# Mutating a minibinder against a DUF1310 family protein

The target is a DUF1310 family protein from Lactococcus piscium.

Target sequence: MNRQALNDEMVAVVKSDEAHKIVEHEVKSLDEEAFTPEGVIKSYEINYKSIKYNPMGSIMFDVIINRDSNLVVSCSLNKRSGILSSGGVVLSENLVGLTERKGG

Starting binder, 68 residues: ERRKIIKDPDGRRFPIELEDGQLVIRISYEEAKSVNLYLLSQFLEDNGFEVIDFDEDDEYVYIKIKDQ

Modelled complex:
């Protein structure tokens, strides 16, 4: 019962403009030319089915890069004093490889 | 270089290594001078890892982790 309501609340947070801006910032930190012809990152998509709640109070979810399930940014969002911020990311092996070639 | 990398909120990158079946983060002694291991451990647990132990040798500190 409360599980569905909690999940709906987390989905709402992850769909927010603030969450999307955080995700875009993280993605741009990997490739400053993201979403342009010169970039190696062309698109991102939040996997809303991957949303998990950490009992420490963070919301975790996966972001799929270039519609490739092997290119993943695993995000963590924290809310402190009403402010949503990135708790850091985990980069999949293939994503590291993609962005390291460009960054040289 | 196909290793997962953890990037903390300050942008510091920590590759996750697999050593003898154990996931570890290896931090040089020099890096350890500027890394708050307590905060890094909190970050790891916030990101779905369990910190299960620490180890060290002459040059490195190892954070042993378990993936959830």

Every structure and binding outcome here is a computed prediction, and nothing was measured.

## Step 1

Binder I6, in the first strand, only grazes target V89 and V90, while binder E45, in the second helix, grazes target N54. True or false: I6->L with E45->Q weakens predicted binding?

False; predicted binding becomes much stronger, and both mutations are carried forward. L6 remains peripheral, but Q45 rests against target M56 and hydrogen-bonds through its backbone to target N54. Binder N47 gains hydrogen bonds to target S76 and the G87 backbone, while binder F43 loses its packing against G87. A neutral amide may suit the methionine better than a charge does, though neither mutation is tested alone.

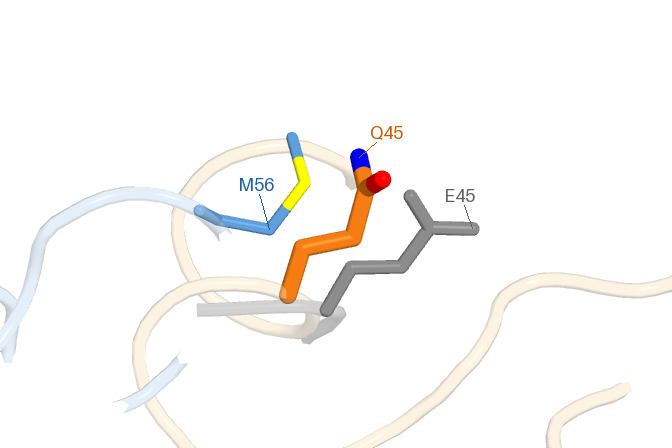
E45->Q beside target M56, with the old side chain gray, the new one orange and target residues blue. Each close-up shows one of several predicted models, with close polar atoms joined by dashes; the discussion ignores those that don't recur across predictions.

## Step 2

Binder I5 pairs its backbone with target L91 and leans on target V96, and L6 lightly brushes target V89 and V90. Do I5->V and L6->G together help or harm predicted binding?

They harm it badly, and the pair is dropped. The binder can no longer be placed with confidence. Valine may reach V96 less well, and flexible glycine may loosen the strand that pairs with the target.

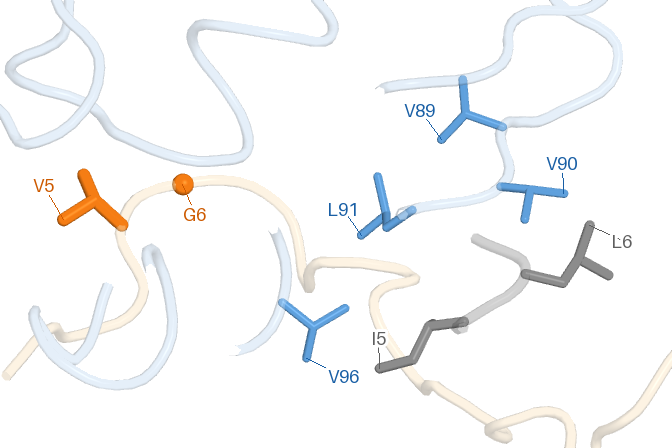
I5->V and L6->G laid onto the earlier design's pose, with target V89, V90, L91 and V96.

## Step 3

Binder R2, in the opening loop, lies against target E93 and G97, near the like-charged R101. Binder K7 forms a salt bridge with target E26, hydrogen-bonds to S29, and meets V89 through both backbone and side chain. Does R2->K with K7->L favor or disfavor binding in the model?

It strongly disfavors predicted binding and is discarded. No reliable pose emerges. Lysine keeps the charge at position 2 but lacks arginine's broad guanidinium group, which may matter; the effect of L7 cannot be separated out.

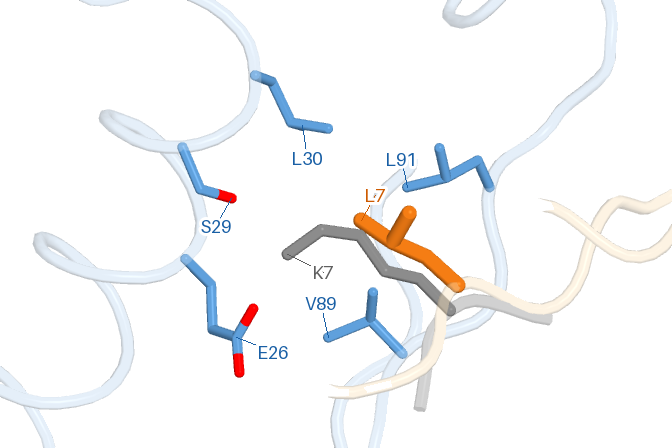
K7->L with target E26, S29, L30, V89 and L91.

## Step 4

Binder D8, in the first strand, has only a glancing contact with target G88. Is D8->Q predicted to strengthen or weaken binding?

It is predicted to weaken it greatly, so D8 stays. The variant has no dependable placement, which so faint a contact does not explain. Aspartate often stabilizes turns, and might support the binder's adjoining loop.

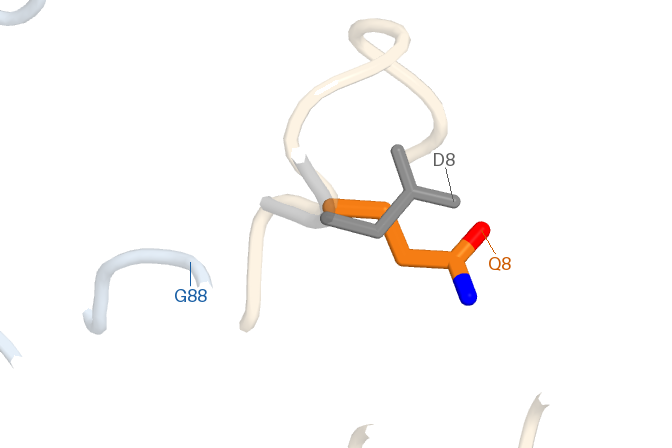
D8->Q near target G88.

## Step 5

Binder R3, in the opening loop, skims target L91, E93 and V96, while binder P9, just past the first strand, sits on target G87 and G88. True or false: R3->E with P9->A weakens predicted binding?

True, and by a wide margin, so neither is kept. The model cannot settle on a pose. Glutamate might repel target E93, and alanine gives up a rigid ring that covers the exposed glycine backbone. Either could be responsible.

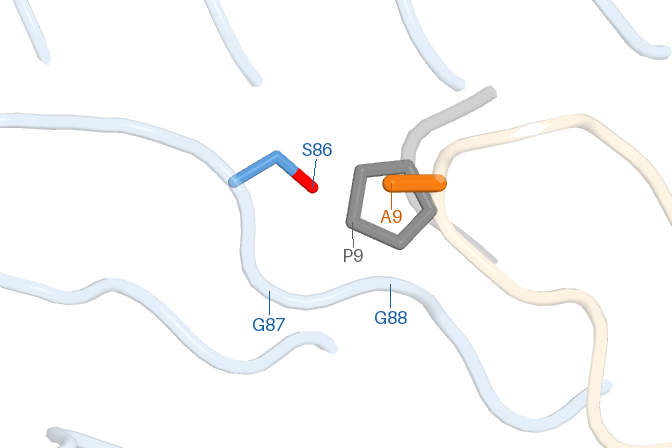
P9->A with target S86, G87 and G88.

## Step 6

Binder R2 contacts target E93 and G97, and binder K4, in the same loop, lies against target V90. Do R2->V and K4->E help or harm predicted binding?

They harm it severely and are set aside. The complex is left without a trustworthy arrangement. Together they remove two positive charges and add a negative one near target E93, plausibly a poor electrostatic match.

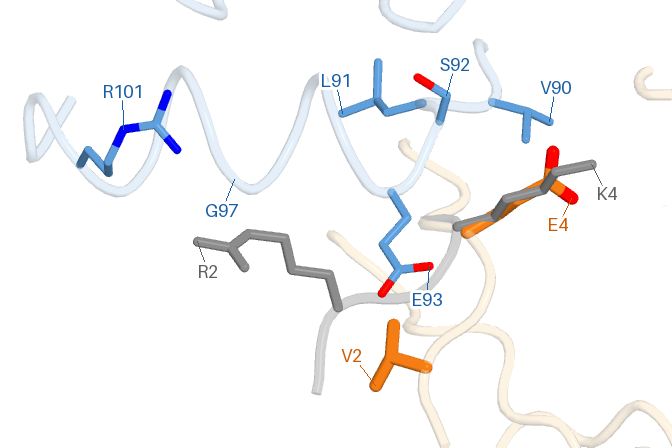
K4->E and R2->V with target V90, L91, S92, E93, G97 and R101.

## Step 7

Binder K4 rests on target V90, and binder G48, in the loop after the second helix, just reaches target N54 and M60. Does K4->F with G48->M favor or disfavor predicted binding?

It disfavors it heavily, and the best design so far is unchanged. Where the binder sits becomes uncertain. A rigid ring may fit worse than flexible lysine, or methionine may strain a turn that suits glycine.

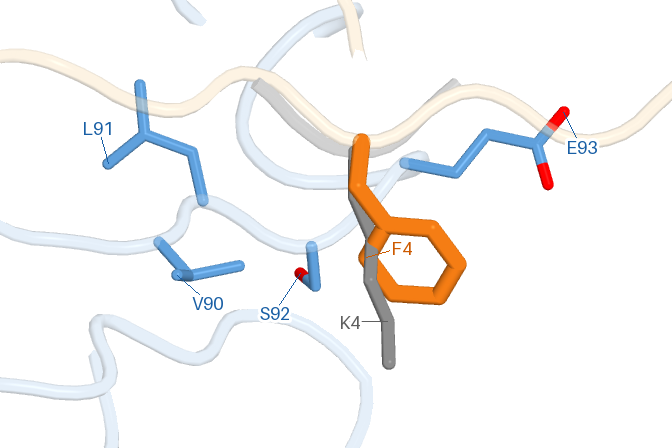
K4->F with target V90, L91, S92 and E93.

## Step 8

Binder E56, in the fifth strand, makes no lasting contact with the target. Is E56->P predicted to strengthen or weaken binding?

It is predicted to strengthen it, and joins the best design so far. P56 also stays clear of the target, but binder K4 now packs against target S92 and E93. Proline may stiffen the binder's fold, although the contacts do not show how that would reach K4.

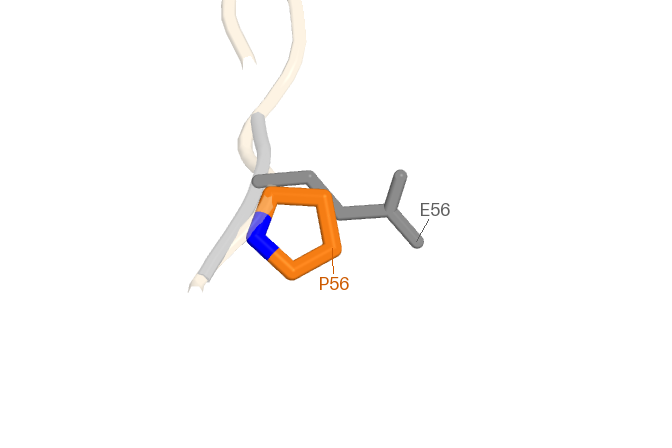
E56->P, with no target residue close enough to be drawn.

## Step 9

Binder R3 grazes target E93 and V96, while binder K7 bonds with target E26 and S29 and pairs with V89. True or false: R3->Y with K7->V weakens predicted binding?

True; it becomes much weaker, and both are dropped. V7 keeps the backbone pairing and packs against target V89 and L91, but loses the E26 and S29 bonds. Y3 only skims E93, and binder K4 slips off target S92 and E93. The disturbed opening loop may be the cost, or valine may be too small to repay the lost bonds.

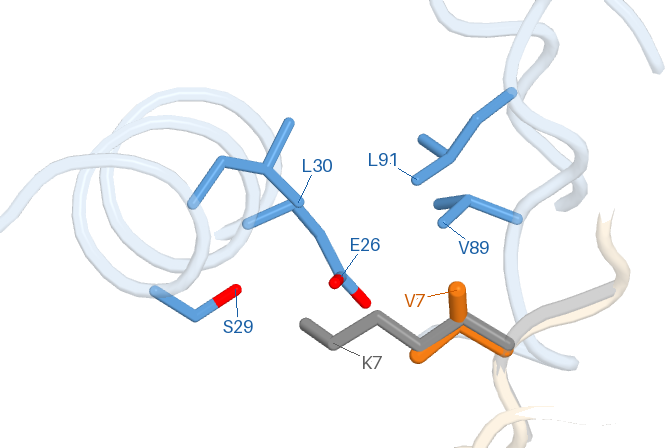
K7->V with target E26, S29, L30, V89 and L91.

## Step 10

Binder R3 lightly touches target E93 and V96, and Q68, the binder's last residue, has no stable target contact. Do R3->V and Q68->N help or harm predicted binding?

They harm it, and neither is retained. V3 only brushes target E93, N68 remains off the interface, and binder K4 again loses S92 and E93. That repeat suggests R3 helps position the loop, though Q68->N cannot be excluded as a cause.

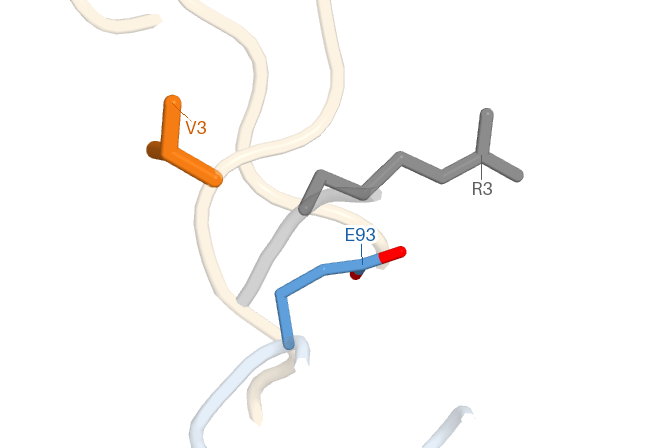
R3->V near target E93.

## Step 11

Binder R2 lies against target E93, close to the positive charge of target R101. Does R2->L favor or disfavor predicted binding?

It sharply disfavors it, so arginine stays. No convincing pose is found. This lone mutation suggests that arginine's long, polar side chain is worth more beside E93 than any relief from repulsion by R101.

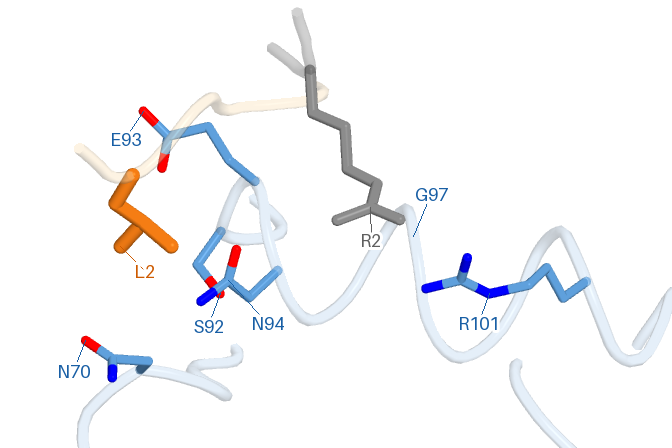
R2->L laid onto the earlier design's pose, with target N70, S92, E93, N94, G97 and R101.

## Step 12

Binder I5 makes a backbone hydrogen bond with target L91 and packs against target V96. Is I5->A predicted to strengthen or weaken binding?

It is predicted to weaken it drastically and is rejected. The binder loses any well-defined position. Alanine could still make the backbone bond, so the likely loss is hydrophobic bulk against V96.

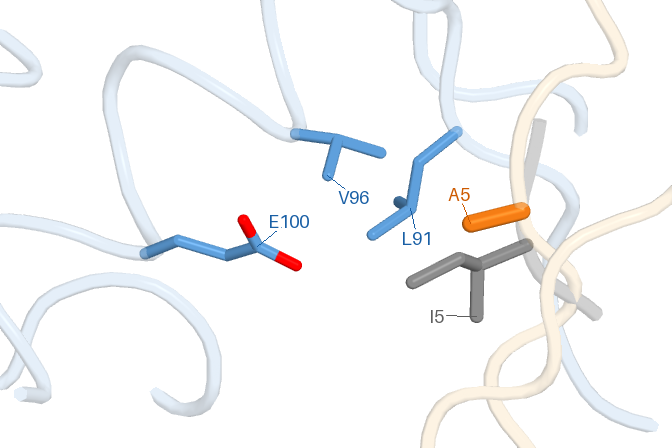
I5->A with target L91, V96 and E100.

## Step 13

Binder R2 contacts target E93, and binder K4 stretches across target V90, S92 and E93. True or false: R2->I with K4->A weakens predicted binding?

True, by a large amount, and the pair is abandoned. I2 hardly reaches target E93, and A4 only grazes target V90 and L91. Shorter, uncharged side chains seem unable to hold this loop against the target.

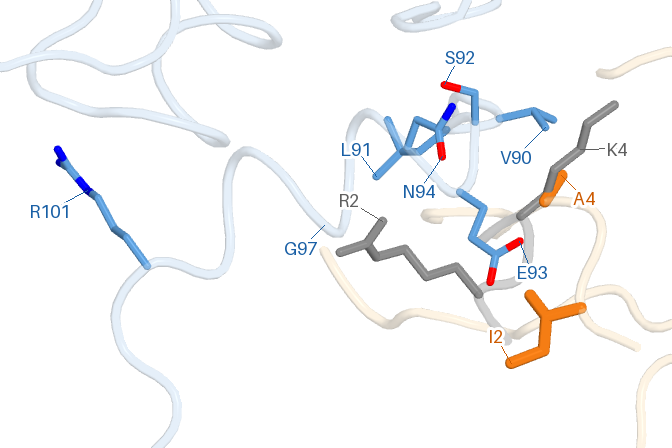
K4->A and R2->I with target V90, L91, S92, E93, N94, G97 and R101.

## Step 14

Binder R2 rests on target E93. Binder N47, in the second helix, hydrogen-bonds to target S76 and the G87 backbone, and packs against V90. Do R2->M and N47->D help or harm predicted binding?

They harm it greatly and are not kept. The model offers no secure pose. Aspartate lacks asparagine's hydrogen-bond donor and would put a charge beside V90, but losing R2 might be enough by itself, as in step 11.

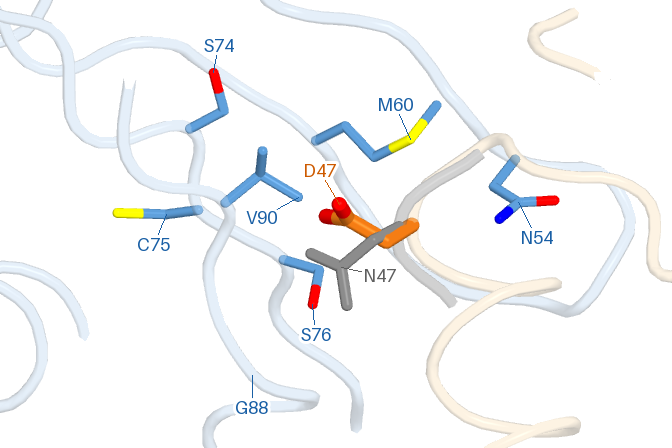
N47->D laid onto the earlier design's pose, with target N54, M60, S74, C75, S76, G88 and V90.

## Step 15

Binder I5 contacts target L91 and V96, and binder K7 engages target E26, S29 and V89. Does I5->Y with K7->R favor or disfavor predicted binding?

It disfavors it, and both are dropped. Y5 keeps the old contacts and adds target E93. R7 keeps lysine's partners and adds target L30, L91 and the S29 backbone. Binder R3 gains hydrogen bonds and a salt bridge with E93, while binder K4 loses S92 and E93. The richer contacts do not explain the decline; the larger side chains may shift the loop unfavorably.

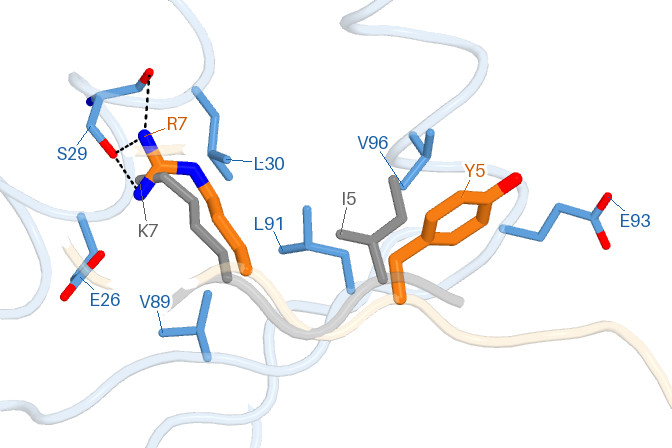
K7->R and I5->Y with target E26, S29, L30, V89, L91, E93 and V96.

## Step 16

Binder K7 has its salt bridge to target E26, its hydrogen bond to S29 and its pairing with V89. Binder F43, in the second helix, only skims target G87. Is K7->I with F43->A predicted to strengthen or weaken binding?

It is predicted to strengthen it greatly, and both are carried forward. I7 gives up E26 and S29, keeps the backbone pairing, and packs against target V89 and L91. A43 still skims G87, while binder D46 settles onto G87 and loses its backbone bond to target N54.

Isoleucine may suit this hydrophobic patch, and removing the phenyl ring may let the helix reseat. Neither earns sole credit, especially as valine made the same contacts in step 9 with a different companion mutation.

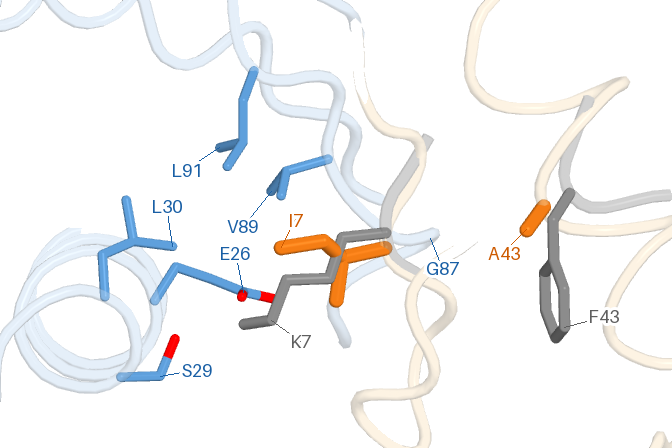
K7->I and F43->A with target E26, S29, L30, G87, V89 and L91.

## Step 17

Binder R3 brushes target E93 and V96, and binder I5 pairs with target L91 and leans on V96. True or false: R3->V with I5->A weakens predicted binding?

True; it falls steeply, and the best design so far stands. The binder cannot be positioned reliably. As in step 12, lost packing against V96 is a likely cause, and V3 may add to it.

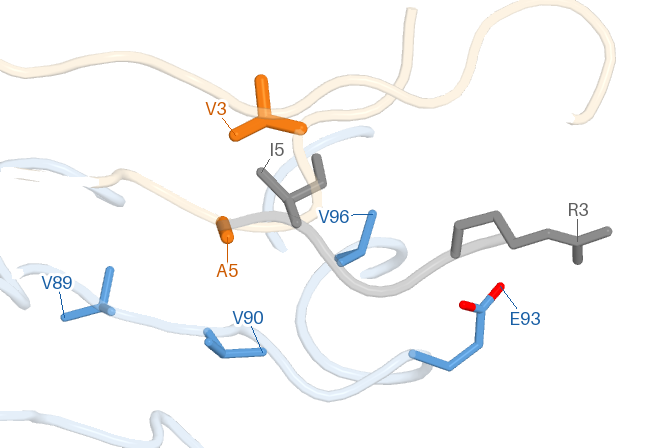
I5->A and R3->V with target V89, V90, E93 and V96.

## The best design overall

The design from step 16 is the best, with a confidently modelled interface and far stronger predicted binding than the start. It carries I6->L, K7->I, F43->A, E45->Q and E56->P.

Final sequence: ERRKILIDPDGRRFPIELEDGQLVIRISYEEAKSVNLYLLSQALQDNGFEVIDFDPDDEYVYIKIKDQ

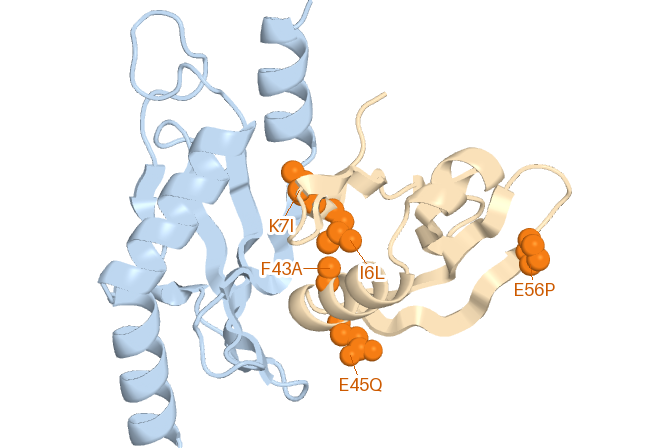
The whole final complex, with the target pale blue, the binder pale orange and side chains that differ from the start as orange spheres.

## What this target wants

The predictions favor a binder strand paired with target V89 and L91. Binder position 5 wants a medium-sized hydrophobic side chain against target V96: alanine fails alone, and valine and tyrosine lose in combinations. Isoleucine works at position 7 alongside A43, so the salt bridge to target E26 is dispensable there. Binder P9 covers target G87 and G88.

In the opening loop, the predictions favor long, basic side chains. Binder R2 finally hydrogen-bonds to target N94 and the E93 backbone, and binder K4 spans target V90, S92 and E93. Every variant replacing R2, R3 or K4 fares worse, though only R2 is tested alone.

The second helix supplies polar contacts. Binder Q45 bonds through its backbone to target N54, D46 hydrogen-bonds to target S58 and N78 and forms a salt bridge with R80, and N47 bonds to target S76 and G87 while resting on V90.

The predictions argue against stripping positive charge from the opening loop, shrinking I5 or swapping D8 for glutamine, and less directly against glycine in the pairing strand or a charge at position 47. They favor proline at position 56, away from the interface, and do not reward extra contacts for their own sake.